# A minibinder against a DUF3168 domain-containing protein

The target was a DUF3168 domain-containing protein from Paracoccaceae.

Target sequence: MSFARRWALQVAVVARLRAALTGMGPGGTDLDVHTAPPAERPAVHLRVDGWAVLPRRRAGPGATADSVQSFMVHVFASAVPGTTPAAEATRIQGLALAALEDWQPIPGATGVDHVSSSDAPDQNPATHHAVSRFRIHAGG

Starting binder: MISFEEFLNLLYEIFPDVDLSKEDVFEAFKLVNGLDEELKEEYYEEFKKVFERFKRRLRRRRRRR

None of these binders was made or assayed; all structures and binding effects are predictions.

## E27M and A28L

Predicted affinity after E27M and A28L showed a large decline from the parent, the best design so far. In the binder's second helix, Glu27 had grazed target Ala4, while Ala28 lay against target Ala4 and Ala8. The mutant had no reliable pose. Leucine may have been too bulky for so close an approach, although the edits were not tested separately.

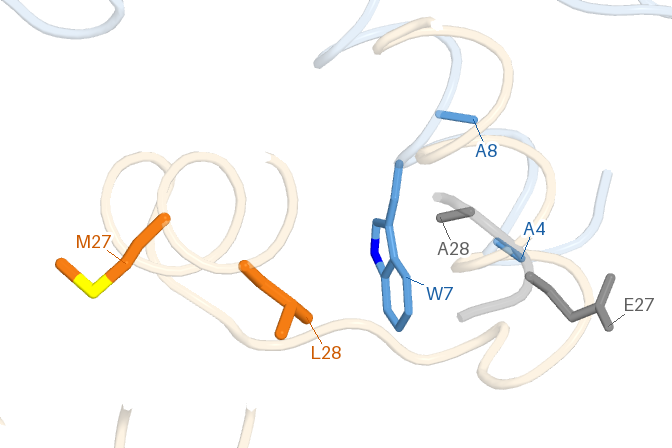
A28L and E27M overlaid on the parent's pose near target Ala4, Trp7 and Ala8, with old side chains gray, new ones orange and target residues blue. Each close-up shows one of several predicted models, with close polar atoms joined by dashes; a bond that most other predictions lack is treated as absent in the text.

## F7K and I14Y

The F7K and I14Y mutant was predicted to bind far worse than the parent. In the binder's first helix, Phe7 had rested on target Val11, and Ile14 on target Gln10, Val11 and Thr35. No dependable pose emerged. Either a charge beside the valine or a bulky ring replacing isoleucine could have disrupted the fit.

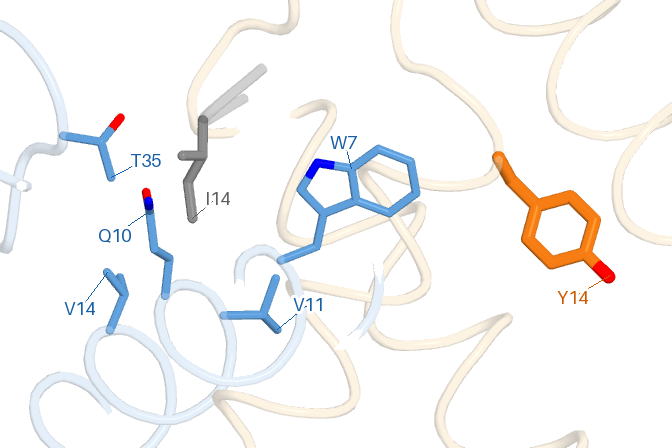
I14Y overlaid on the parent's pose, with target Trp7, Gln10, Val11, Val14 and Thr35.

## D24E and K30M

For D24E with K30M, the computed verdict was favorable. Binder Asp24, in the second helix, had only brushed target Ala4 and Trp7, whereas Glu24 packed against Trp7, plausibly helped by its extra methylene. Neither lysine nor methionine at binder position 30 held a steady target contact. The gain belonged to the pair, and both edits were carried forward.

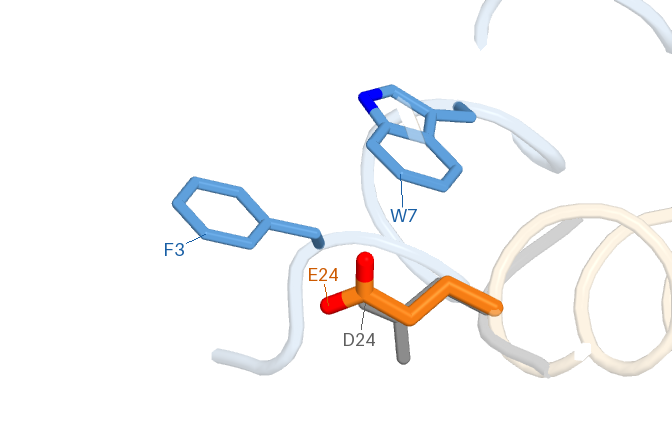
D24E beside target Phe3 and Trp7.

## L31K

L31K yielded a binder expected to grip the target far less firmly than the parent. Leu31, in the binder's second helix, had lain against target Ala4, Arg5 and Ala8, and lysine touched the same residues. The loss therefore probably reflected chemistry: a positive charge had replaced a hydrocarbon beside two alanines and an arginine.

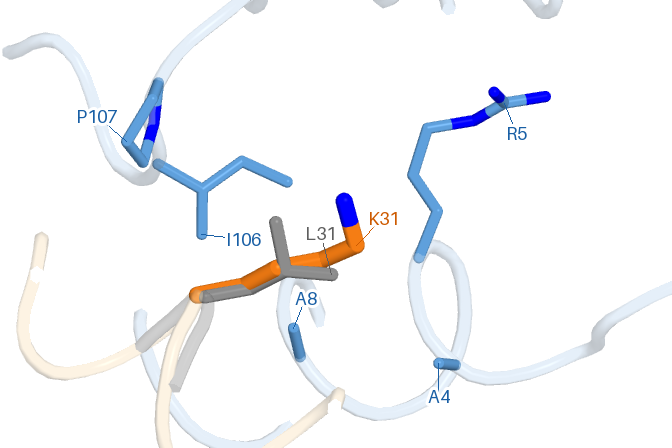
L31K among target Ala4, Arg5, Ala8, Ile106 and Pro107.

## F7I and L31T

With the parent as baseline, F7I and L31T lowered predicted affinity. Binder Ile7 still met target Val11, but Thr31 touched Ala8 and Ile106 instead of Ala4, Arg5 and Ala8. Elsewhere, binder Leu10, Ile14 and Ala28 lost target Ala15, Val11 and Trp7, respectively, while binder Glu24 gained Phe3 and Val32 gained Ala12. The smaller side chains may have seated the helices less well, but neither edit could be singled out.

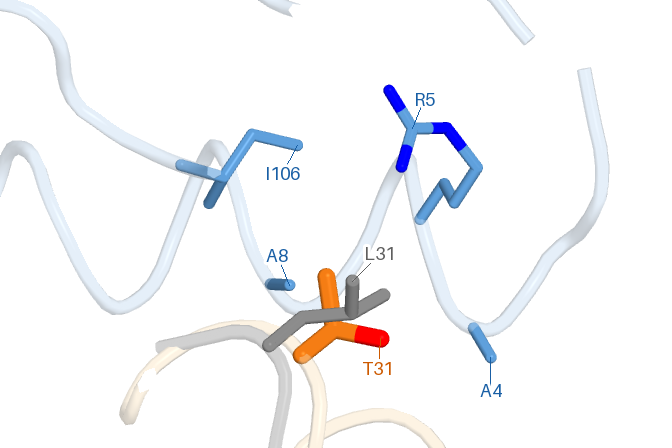
L31T with target Ala4, Arg5, Ala8 and Ile106.

## V18E

Modelled affinity increased following V18E. Val18, in the loop between the binder's first two helices, had made no lasting target contact, and glutamate only skimmed target Trp7. So light a touch did not explain the gain, though an acid may have suited this arginine-rich stretch of the target. The mutant became the parent.

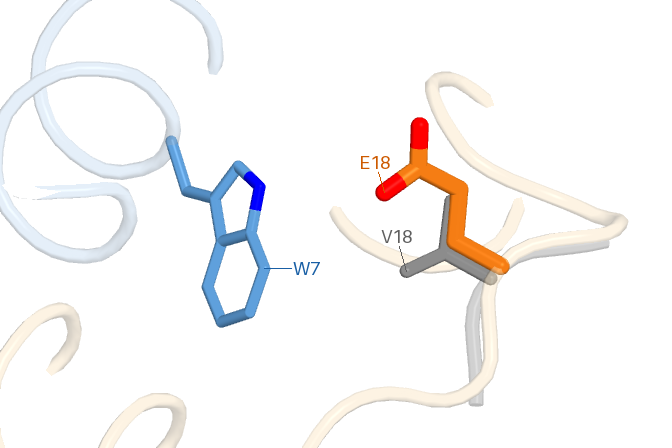
V18E near target Trp7.

## L31H

L31H brought a steep decline in predicted affinity. In this parent, binder Leu31 had contacted target Arg5, Ala8 and Ile106; histidine exchanged the Ile106 contact for Ala4. Like lysine and threonine, it was more polar than leucine, which suggested that the site preferred an aliphatic side chain.

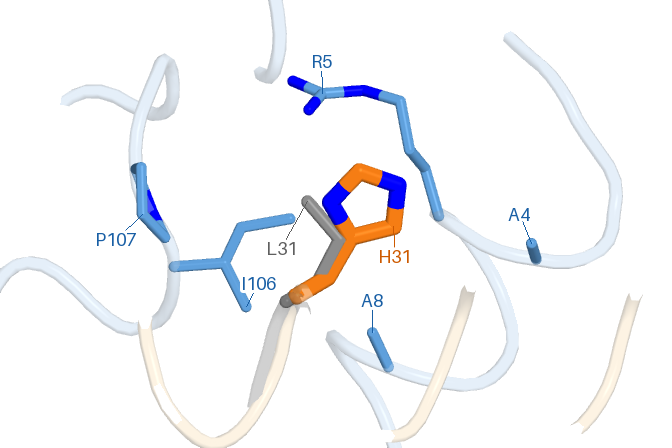
L31H among target Ala4, Arg5, Ala8, Ile106 and Pro107.

## E13M

The E13M mutant was computed to bind worse than the parent. Glu13, in the binder's first helix, had formed a salt bridge with target Arg18 and both touched and hydrogen-bonded to target Thr35. Methionine packed against both and made a backbone hydrogen bond to Thr35, while binder Leu10 traded target Val14 for Arg18. Nonpolar contact apparently could not replace the charge pair.

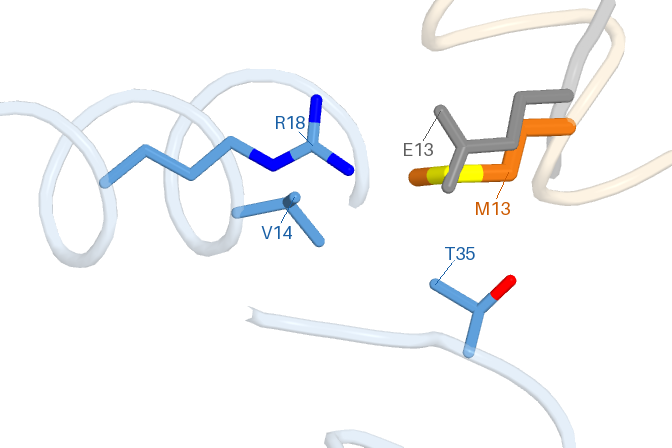
E13M with target Val14, Arg18 and Thr35.

## L10P and A28H

For L10P with A28H, the predicted verdict was strongly unfavorable. Binder Leu10 had covered target Val11, Val14 and Ala15, and binder Ala28 had faced target Ala4 and Ala8. The mutant could not be placed with confidence. Proline tends to break helices and histidine needs more room than alanine, so either edit could have been responsible.

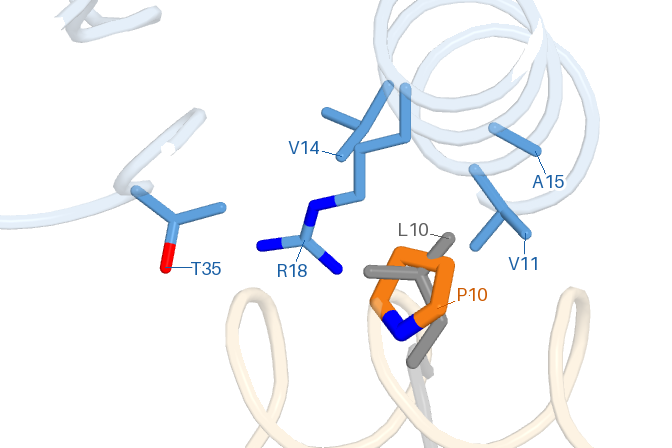
L10P with target Val11, Val14, Ala15, Arg18 and Thr35.

## L20Y

L20Y gave a binder predicted to hold the target more firmly than the parent. Both leucine and tyrosine at this loop position lay against target Trp7, but new contacts appeared nearby: binder Glu18 formed a salt bridge with target Arg6, binder Phe15 reached Arg6, and binder Ile14 reached target Val14. The aromatic ring may have settled the loop more favorably around the tryptophan. The edit was carried forward.

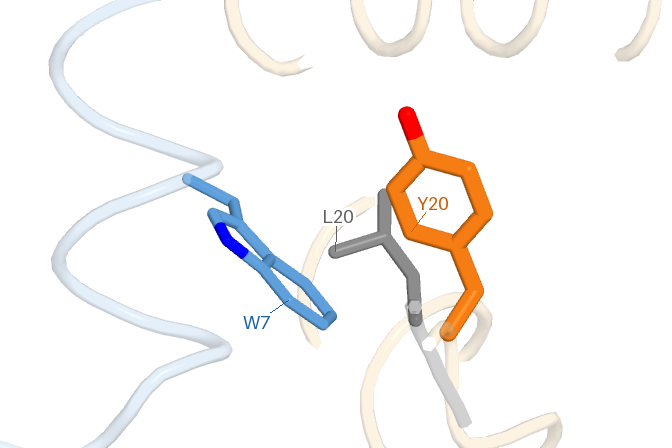
L20Y against target Trp7.

## E24A

Relative to the new parent, E24A lowered expected affinity. Binder Glu24 had spanned target Phe3 and Trp7, whereas alanine reached only Trp7. Binder Phe15 and Glu18 also lost target Arg6, and Glu18 lost Trp7. Together with the earlier aspartate, this suggested that reach mattered at position 24, perhaps also for supporting the loop.

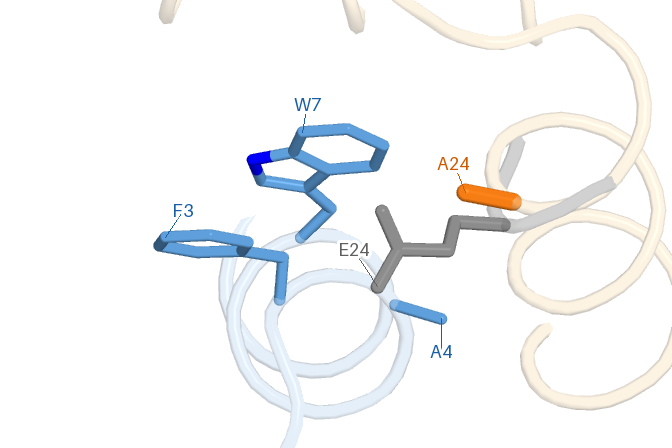
E24A with target Phe3, Ala4 and Trp7.

## I14V

Predicted affinity decreased following I14V. Binder Ile14 had nestled among target Gln10, Val11, Val14 and Thr35. Valine, one carbon smaller, lost Val11 and only grazed the others, probably leaving the site underfilled.

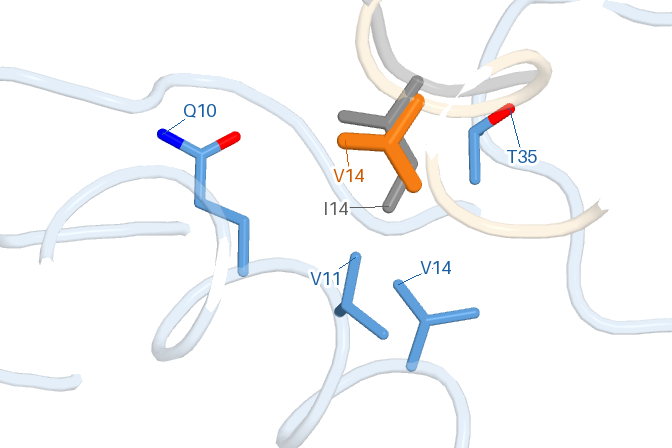
I14V among target Gln10, Val11, Val14 and Thr35.

## E18A

E18A was marked by a decline in computed affinity. Binder Glu18 had paired with target Arg6 and leaned on Trp7; alanine kept neither contact, and binder Phe15 also lost Arg6. Glutamate had now outperformed both valine and alanine, consistent with a benefit from a long acidic side chain.

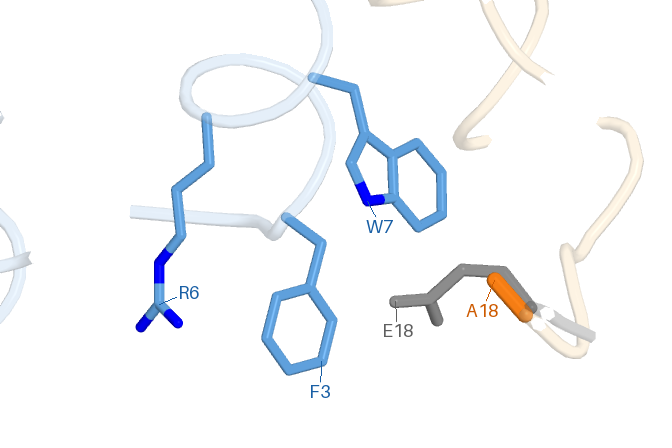
E18A with target Phe3, Arg6 and Trp7.

## I14V and D19E

The I14V and D19E mutant was predicted to bind far worse than the parent. Valine at binder position 14 retained only target Gln10. In the loop, Glu19 brushed target Trp7 just as Asp19 had, but binder Glu18 lost its hold on that ring. The drop exceeded that of I14V alone, implying an added cost from D19E in this background, possibly through loop geometry.

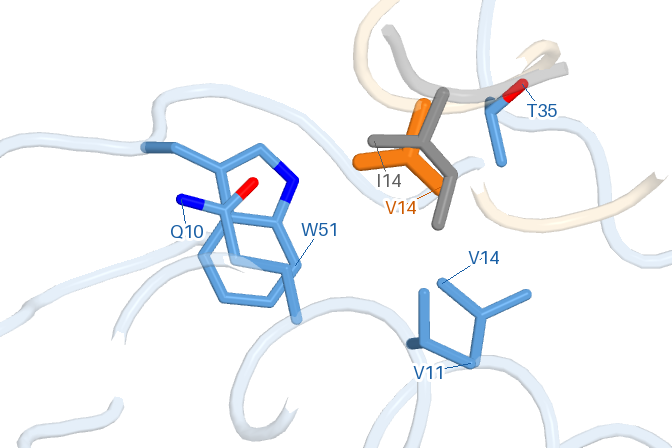
I14V with target Gln10, Val11, Val14, Thr35 and Trp51.

## A28T

The modelled verdict on A28T was unfavorable. Binder Ala28 had sat against target Ala4 and Ala8, whereas threonine met Trp7 and Ala8. Binder Ile2 gained target Ala15 and Leu31 gained Ala4, but the Glu18 salt bridge and the Phe15 contact with target Arg6 disappeared, as did Glu24's contact with target Phe3. Even modest added bulk seemed to shift the binder, in keeping with the leucine and histidine mutants.

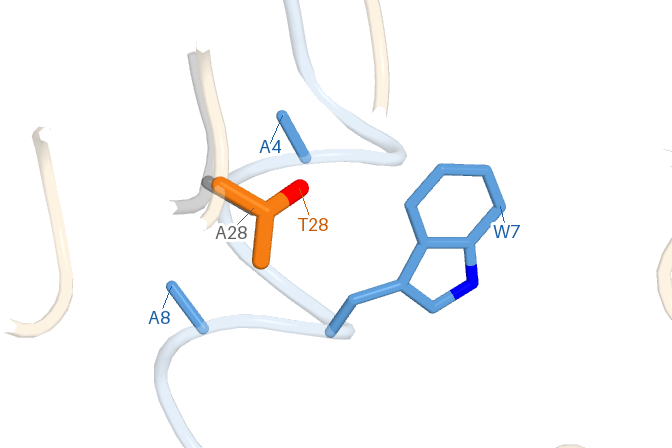
A28T with target Ala4, Trp7 and Ala8.

## E18D and L31R

E18D with L31R produced a binder expected to grip far less firmly than the parent. The shorter binder Asp18 lost the salt bridge to target Arg6 and scarcely reached Trp7. Binder Arg31 kept target Arg5 and Ala8 but lost Ile106, and brought its positive charge close to that of Arg5. Both changes plausibly contributed.

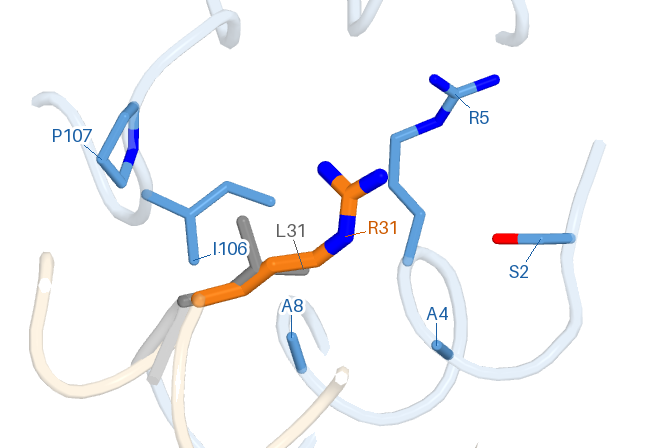
L31R with target Ser2, Ala4, Arg5, Ala8, Ile106 and Pro107.

## The resulting design

The best design was the parent established by L20Y, carrying V18E, L20Y, D24E and K30M. It was predicted to bind far better than the starting binder, with a confidently modelled interface.

Final binder: MISFEEFLNLLYEIFPDEDYSKEEVFEAFMLVNGLDEELKEEYYEEFKKVFERFKRRLRRRRRRR

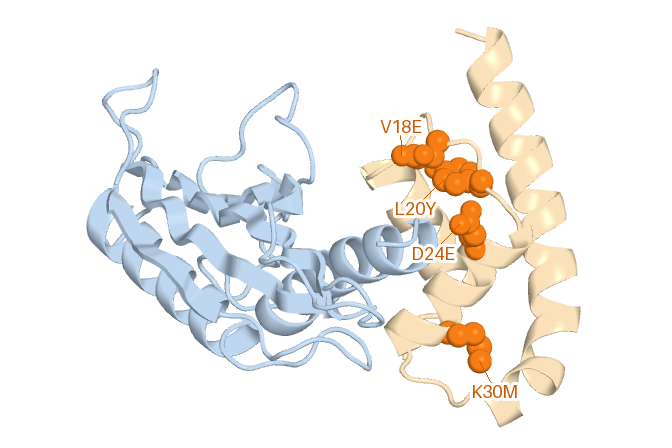
The final complex, with the target pale blue, the binder pale orange and side chains that differ from the start as orange spheres.

## What the target wants from a binder

The predictions favored nonpolar side chains of well-matched size along the target's first helix. Binder Phe7, Leu10, Ile14 and Val32 surrounded target Val11, with isoleucine preferred to valine at position 14. Binder position 28 favored a small alanine against target Ala4 and Ala8, and position 31 favored leucine against target Arg5, Ala8 and Ile106.

Target Trp7 formed a second hub, contacted by binder Leu11, Phe15, Glu18, Tyr20, Glu24 and Val25. Here the models preferred tyrosine to leucine at position 20, and glutamate to alanine at 24. Binder Glu13 and Glu18 supplied long acidic side chains for target Arg18 and Arg6, respectively.

The predictions disfavored polar or positive residues at binder position 31, added bulk at 28, shorter side chains at 14 and 24, and loss of the acid at 13 or 18. Lysine at 7, proline at 10, tyrosine at 14 and glutamate at 19 also warranted caution, although each was seen only alongside another edit.